# Nanobody mutations at the interface with NrpRI

The target is the global nitrogen regulator NrpRI from Methanosarcina mazei.

Target sequence: MMDPQIERKLIEIMRVIHESDKPIGARAIADELNNRGYDIGERAVRYHLRILDERGFTRKHGYAGRTLTDLGENEMNDALIGDRFGFVISRIEEMAFRTTYNPETDKGDVVVNISYFDKDDFETVIELISYTAHAGYMISPRVRIFEEDSLEMSLPPGKIGIATVCSVTFDGLLLKAGIPVEPAYGGILQIENKKPARFLDLISYSGTSIDPIKIFMNRTPTSVLEVLEKGEGKILANMRQINSSAYEMTGKILKKAEKVGLAGCITLGEIDEYLLGAPVETGKFGAAVVGGINGICALEETGIEIETNPISTMLDYQTMKEI

Starting nanobody, numbered sequentially along the chain: EVQLLESGGGLVQPGGSLRLSCAASGFTFSSYRMHWVRQAPGKGPEWVSGITYSGGYKYYADSVKGRFTISRDNSKNTLYLQMNSLRAEDTAVYYCAARTGWYGPFDHRGQGTLVTVSS

Predicted structure:
């Protein structure tokens, strides 16, 4: 858990970088903050800049200094809205609540991530996402493609959009059955012999303003291609906690979802036990769910440029086709 | 004993149409993405079209887009290619191909069917 005073300093530094027309160095940032009435030295700014770089919010330009990344720009925009603490949790809760999909009728809305890529990459995107989804490393093999003439989405020229099912859809299915789900961690999960082995790294959803999965995409590369080819490697996954009283009902709901292709819950833990090395509170059990964007991670591993907005919107599942 | 058996090729005039079929046996057809590849005389192979497992998504080389339509019937283990507005440059041996991976060589490929477009 990050010290709240460090988090506030990170935001203030990002504001100075955001307002600069060009890359800006630590001395200039410190001078500007002191002109604004803050008491901060260049060394402290450099410390905070390393944290921003590590989170993927800033980009170095040698001696010229730093600019904000697209992720950093989004973080600044959210900070200007005001309530940063718990923002990711609140978004997850909102989207889970808005989930209306019913596996028994195959009707209703699911939560999706939206990714954008150059139309010239279309064949590779389709082939690799199809392969990844059918290997079991995405939430569902159903996707939706948005082309330049889409009525539902404005696309930049030459771009195609793809919606993939987000893991929050499971939270919504469980919530609709009266089972509250606590999002605990986003993480990097080791796969060994095609099976989940252990979480290698974890970021708690509490106290973060950005989805841990998005942070991992920018800092700790996955090896989804290696998993697909060899059954060994690292994927994105996240972990939920659920009250032990719902253990049997959760299993039944997830099994029904699996029958309609929502098979992304890779491991359901035992009551009161850590799950794949991730902590689970007493009186609860964990559920490990693959990241809905592991196919996007695989594409990025090939060098394809893709922009992704996780937990983006709701789509009617019947408008999504199996890839 | 995997088999992919193409049929429906022949001689056709420019502007005409042909429908190719590919009968699959010896493997689980619905577990493979399917493709058409063609090879003109004296040239290397050219990818023509692909279709996902259930037929949900179809994609085409620029040279055939708008003129060719790929489809599959998983209940009949059959892949199709409807070719309209045929041109002389479409003359080639057309191969049905199956892949489980996302890149590299196809797992299975048929013997091909010859399409000749000439007046």
């Amino acid at each position: 858990m990050m010290d709240p005073q460090i988090e506030r300093k990170l935001i203030e530094i990002m504001r100075v970088i955001h307002e600069s027309d060009k890359p800006i160095g630590a001395r200039a940032i410190a001078d500007e903050l002191n002109n604004r009435g803050y008491d901060i030295g260049e060394r402290a700014v450099r410390y905070h800049l390393r944290i921003l770089d590590e989170r993927g919010f800033t980009r170095k330009h040698g001696y010229a200094g730093r600019t904000l990344t697209d992720l950093g720009e989004n973080e600044m925009n959210d900070a200007l809205i005001g309530d940063r603490f718990g923002f990711v949790i609140s978004r997850i809760e909102e989207m889970a609540f808005r989930t209306t999909y019913n596996p028994e009728t195959d009707k209703g809305d699911v939560v999706v991530n939206i990714s954008y890529f150059d139309k010239d990459d279309f064949e590779t995107v389709i082939e690799l996402i199809s392969y990844t989804a059918h290997a079991g490393y995405m939430i569902s093999p159903r996707v939706r493609i948005f082309e330049e003439d889409s009525l539902e989405m404005s696309l930049p020229p030459g771009k195609i959009g793809i919606a993939t099912v987000c893991s929050v859809t499971f939270d919504g299915l469980l919530l609709k059955a009266g089972i509250p789900v606590e999002p605990a961690y986003g993480g990097i999960l080791q796969i060994e012999n095609k099976k989940p082995a252990r979480f290698l790294d974890l970021i708690s959803y509490s106290g973060t303003s950005i989805d841990p999965i998005k942070i991992f995409m920018n800092r700790t590369p996955t090896s989804v291609l290696e998993v697909l080819e060899k059954g060994e490697g690292k994927i994105l996954a996240n972990m939920r906690q659920i009250n032990s009283s719902a253990y049997e009902m959760t299993g039944k709901i997830l099994k029904k979802a699996e029958k309609v292709g929502l098979a992304g819950c890779i491991t359901l833990g035992e009551i009161d036990e850590y799950l794949l090395g991730a902590p689970v509170e007493t009186g609860k059990f964990g559920a490990a769910v693959v990241g809905g964007i592991n196919g996007i991670c695989a594409l990025e591993e090939t060098g394809i440029e893709i922009e992704t907005n996780p937990i983006s919107t709701m789509l009617d599942y019947q408008t999504m086709k199996e890839i | 004993e995997v088999q992919l058996l193409e049929s429906g090729g022949g001689l056709v005039q420019p502007g005409g149409s042909l429908r190719l079929s590919c009968a699959a046996s010896g493997f689980t057809f619905s577990s493979y993405r399917m493709h058409w590849v063609r090879q003109a005389p004296g040239k290397g192979p050219e990818w023509v079209s692909g279709i996902t497992y259930s037929g949900g998504y179809k994609y085409y080389a620029d040279s055939v887009k708008g003129r060719f339509t790929i489809s599959r019937d998983n209940s009949k283990n059959t892949l199709y290619l409807q070719m309209n507005s045929l041109r002389a440059e479409d003359t080639a041996v057309y191969y049905c191909a199956a892949r489980t991976g996302w890149y590299g060589p196809f797992d299975h490929r048929g013997q091909g069917t010859l399409v000749t477009v000439s007046s």

All structures and outcomes here are predictions from a structural model, plausible but not verified by measurement.

## Step 1: G56Q and Y57M

The mutations are G to Q at position 56 and Y to M at position 57, both in CDR2. G56 grazes target K321 and E322. Y57 hydrogen-bonds to the backbone of target V143 and rests against V143, I145 and K321–I323.

The pair is expected to hurt greatly, and the starting design remains the parent. No reliable binding pose emerges. Losing the aromatic ring or crowding position 56 could be responsible.

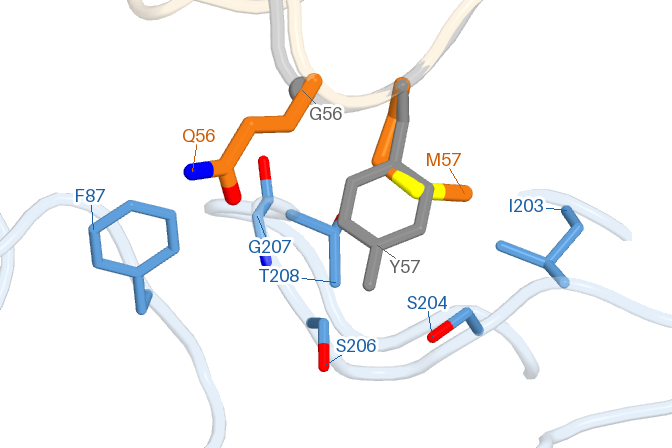
Y57M and G56Q (old side chains gray, new orange), with the parent overlaid on the new pose near target F87, I203, S204 and S206–T208 (blue). In every panel, a dashed line is a polar contact in that particular model; a bond that most other predictions lack is treated as absent in the text.

## Step 2: G56W and W102H

This step changes G to W at position 56, beside target K321 and E322, and W to H at position 102. In CDR3, W102 contacts target T124, E127, L128, Y131, L225 and T302.

These mutations are expected to hurt severely and are dropped. The binder's placement becomes uncertain. Histidine may be too small and polar for this partly hydrophobic patch, though bulk at 56 could also matter.

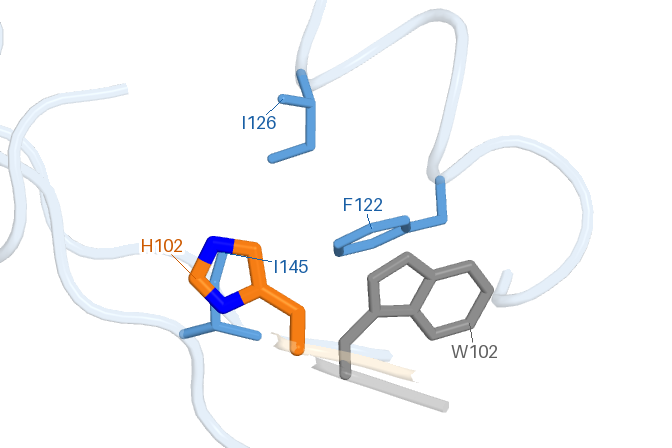
W102H, with the parent overlaid on the new pose near target F122, I126 and I145.

## Step 3: S31Y, K58T and Y103K

Each CDR takes one mutation: S to Y at position 31, K to T at position 58 and Y to K at position 103. None of the old residues contacts the target consistently.

The combination is expected to help and becomes the parent. T58 brushes target F122, while Y31 and K103 make no lasting contact, so the contacts do not explain the gain.

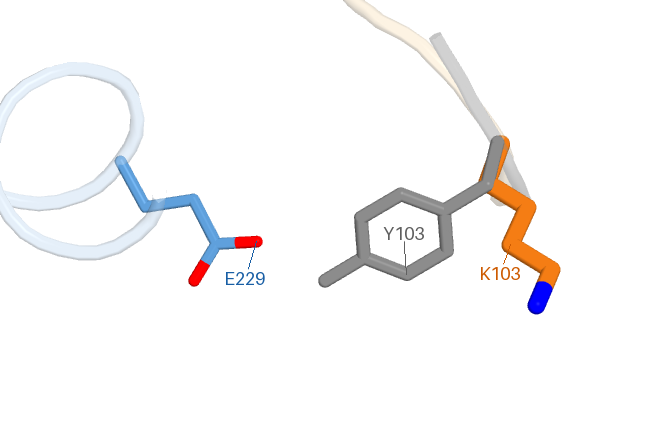
Y103K, shown with target E229.

## Step 4: G56R, Y57R and T100I

Here G to R at position 56 and Y to R at position 57 accompany T to I at position 100. G56 and Y57 face the target's C-terminal residues, with Y57 also on V143 and I145. T100, in CDR3, grazes target Y131.

The parent stays, as the set is expected to hurt greatly. No dependable pose is found. Flexible, charged arginine may substitute poorly for the ring at 57, but its effect is not isolated.

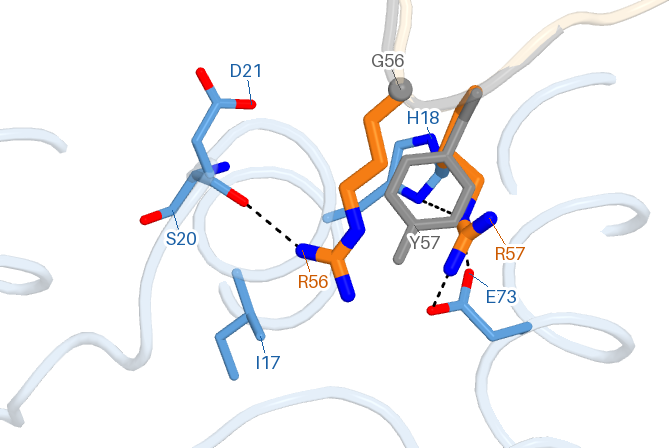
Y57R and G56R, with the parent overlaid on the new pose near target I17, H18, S20, D21 and E73.

## Step 5: Y53H, G56Y, T58N and G101W

The mutations are Y to H at position 53, G to Y at 56, T to N at 58 and G to W at 101. Y53 lies against target S130 and H134. The others touch the target lightly: G56 at K321 and E322, T58 at F122, and G101 at E127 and Y131.

Together they are expected to hurt badly, and none is kept. The model cannot place the binder with confidence. Large rings replacing two glycines may distort the loops.

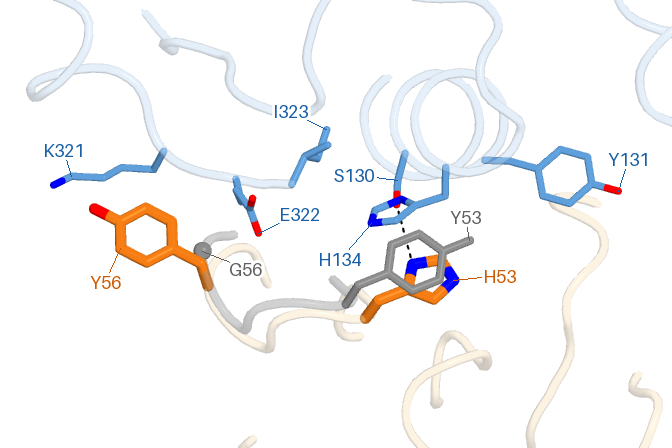
Y53H and G56Y with target S130, Y131, H134 and K321–I323.

## Step 6: T28D, Y31S, T58R and T100Y

This step makes T to D at position 28, Y to S at 31, T to R at 58 and T to Y at 100. The two CDR1 residues lack stable contacts, while T58 and T100 skim target F122 and Y131, respectively.

The set is expected to help greatly and is carried forward. Y100 now packs against target Y131, and the other three hold no steady contact. This aromatic pairing is a plausible cause, though the mutations are not tested separately.

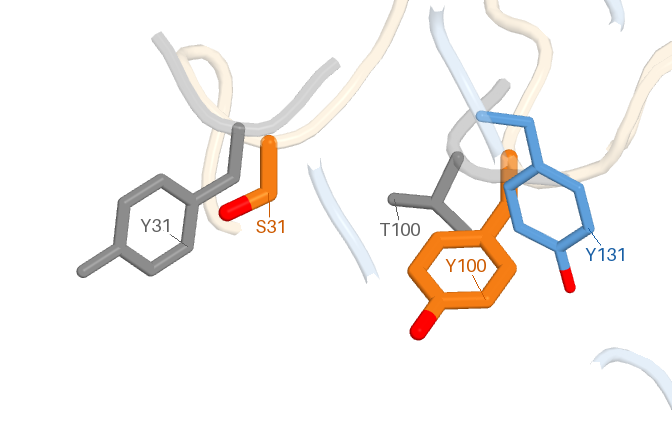
T100Y and Y31S with target Y131.

## Step 7: R33M, Y57V, Y59V and W102N

The binder receives R to M at position 33, Y to V at both 57 and 59, and W to N at 102. R33, in CDR1, forms a salt bridge with target E127. Y59, in CDR2, hydrogen-bonds to that glutamate and contacts target F122, E123 and I126. Y57 and W102 cover the patches around target V143 and L128.

Expected to hurt severely, this variant is discarded. It has no reliable pose, probably because a charge pair and much aromatic surface disappear together.

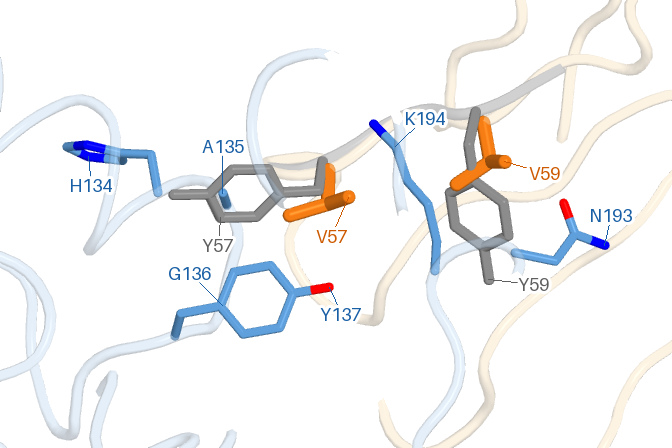
Y57V and Y59V, with the parent overlaid on the new pose near target H134–Y137, N193 and K194.

## Step 8: R33Y, Y53Q, Y57E and Y59H

The mutations are R to Y at position 33, Y to Q at 53, Y to E at 57 and Y to H at 59. R33 and Y59 engage target E127, Y53 meets target S130 and H134, and Y57 spans target V143, I145 and K321–I323.

This set is expected to hurt greatly, leaving the parent unchanged. The pose is unresolved. Removing a positive charge and adding a negative one may suit this glutamate-bearing surface poorly.

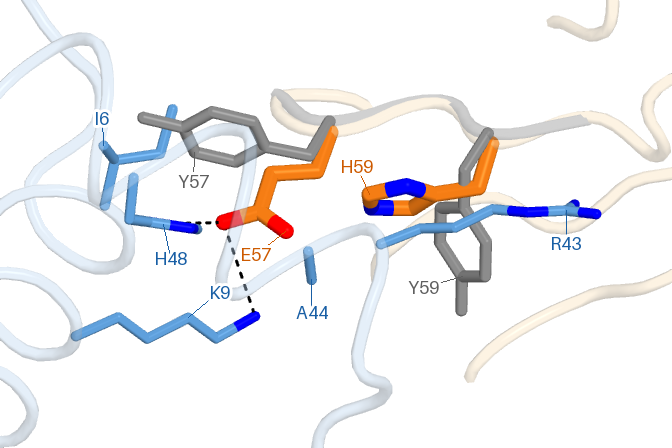
Y57E and Y59H, with the parent overlaid on the new pose near target I6, K9, R43, A44 and H48.

## Step 9: D28T, S54T, R58T and Y59W

This step combines D to T at position 28, S to T at 54, R to T at 58 and Y to W at 59. D28 and R58 have no stable contacts, and S54 grazes target E322. Y59 sits on target F122, E123, I126 and E127, hydrogen-bonding to the last.

The combination is expected to help, making it the new parent. W59 covers the same residues without the hydrogen bond, T54 still grazes E322, and framework W47 loses contact with target E123. The broader ring may compensate, although the gain belongs to the whole set.

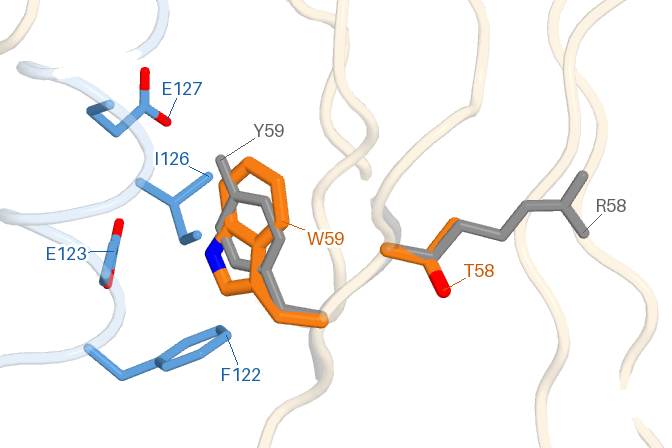
Y59W and R58T with target F122, E123, I126 and E127.

## Step 10: Y100F

The single mutation is Y to F at position 100, where tyrosine rests on target Y131.

Removing the hydroxyl is expected to hurt slightly, so tyrosine stays. F100 still meets Y131, but binder R33 and W59 lose packing with target S130 and E123, respectively. A hydrogen bond from the G56 backbone to target K321 also disappears. The ring seems to supply most of this position's value.

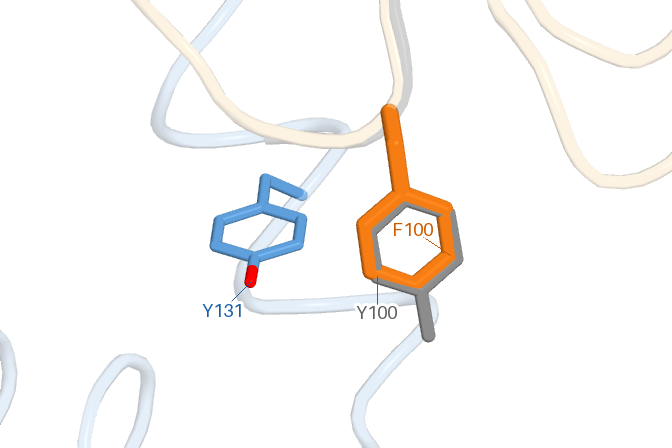
Y100F with target Y131.

## Step 11: W59F

The change is W to F at position 59, where tryptophan covers target F122, E123, I126 and E127.

This alone is expected to hurt greatly, and W59 is retained. F59 reaches only target E123 and E127. Binder W47 regains target E123 and T54 bonds to the target E322 backbone, but binder H35 and G56 lose their hydrogen bonds and R33 leaves target S130. Phenylalanine plausibly falls short because it has neither tryptophan's breadth nor tyrosine's hydroxyl.

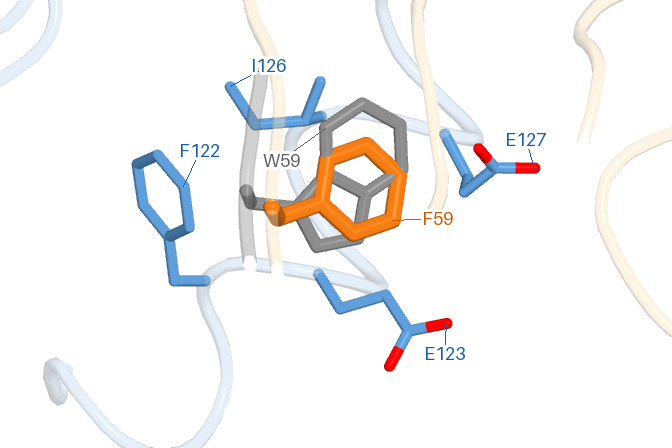
W59F with target F122, E123, I126 and E127.

## Step 12: R33S and T52M

R to S at position 33 is paired with T to M at position 52. R33 contacts target S130 and forms a salt bridge with E127, while T52 lies against target I323.

The pair is expected to hurt severely and is not kept. No trustworthy pose remains, perhaps through loss of the salt bridge or crowding by methionine.

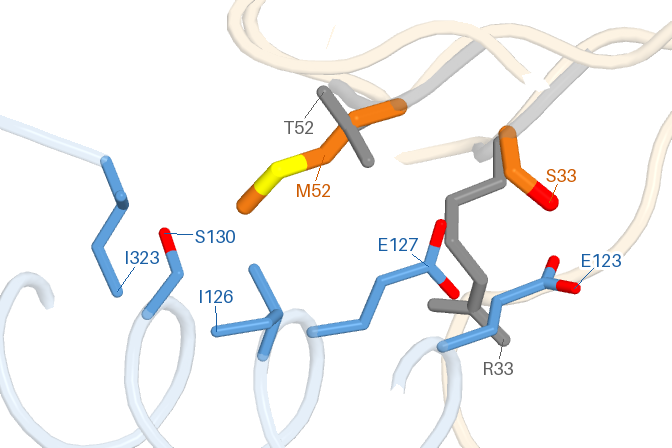
T52M and R33S, with the parent overlaid on the new pose near target E123, I126, E127, S130 and I323.

## Step 13: S31N

The mutation is S to N at position 31, where serine now brushes target H134.

It is expected to make little difference, and the parent stands. N31 hydrogen-bonds to H134, binder T52 and Y57 gain contact with target I126, and R33 loses target S130. The new bond may only repay the cost of displacing water.

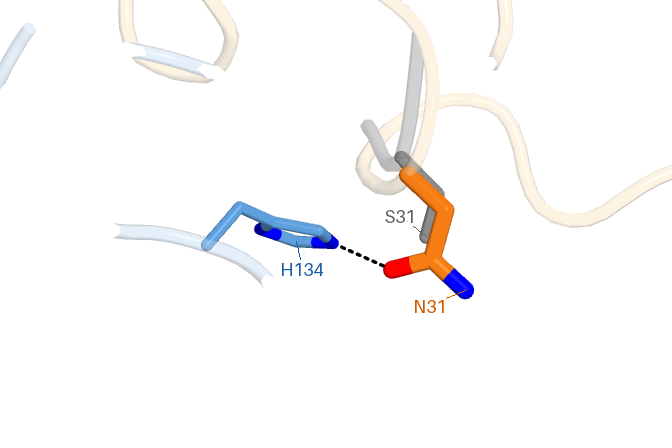
S31N with target H134.

## Step 14: A98T

This step changes A to T at position 98, at the base of CDR3, where alanine has no stable target contact.

Threonine is expected to hurt greatly, so alanine stays. T98 makes no steady contact either, yet binder R33 loses packing against target E127 and S130, and G56 loses its bond to target K321. The branched side chain may shift the loops indirectly.

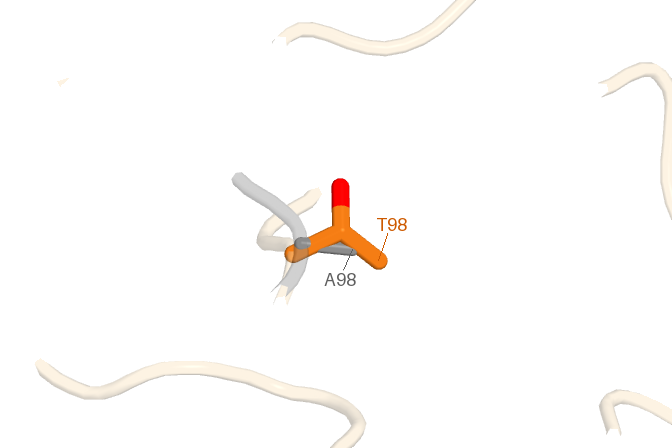
A98T, with no target residue close enough to draw.

## The resulting design and the target's preferences

The best design comes from step 9. Relative to the start, it carries S to T at position 54, K to T at 58, Y to W at 59, T to Y at 100 and Y to K at 103. Together these are expected to help greatly, and the interface is modelled with confidence.

Final sequence: EVQLLESGGGLVQPGGSLRLSCAASGFTFSSYRMHWVRQAPGKGPEWVSGITYTGGYTWYADSVKGRFTISRDNSKNTLYLQMNSLRAEDTAVYYCAARYGWKGPFDHRGQGTLVTVSS

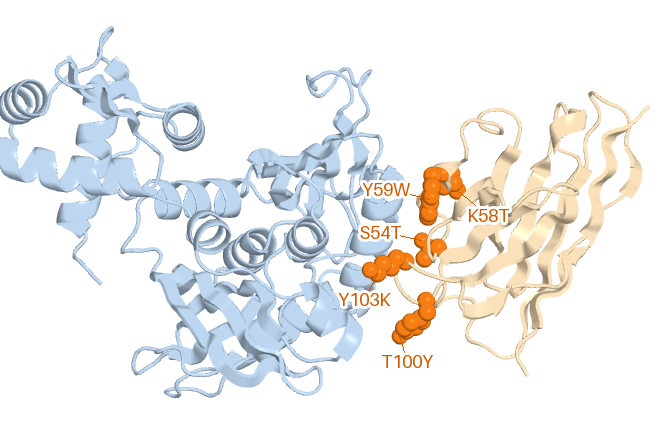
The final complex, with the target pale blue, the binder pale orange and side chains differing from the start as orange spheres.

The predictions favor a binder that surrounds target E127 with salt bridges from R33 and R99 and a hydrogen bond from H35. Around this polar center they favor large aromatics: W59 on target F122 and I126, Y100 and W102 on target Y131, and Y53 on target H134. Binder T52, Y57 and the G56 backbone hold the target's C-terminus, with Y57 also bonding to target V143.

The clearest changes to avoid are phenylalanine at binder position 59 and threonine at 98. Every variant replacing R33, G56, Y57 or W102 is also predicted to fare far worse, although none of those positions is changed alone.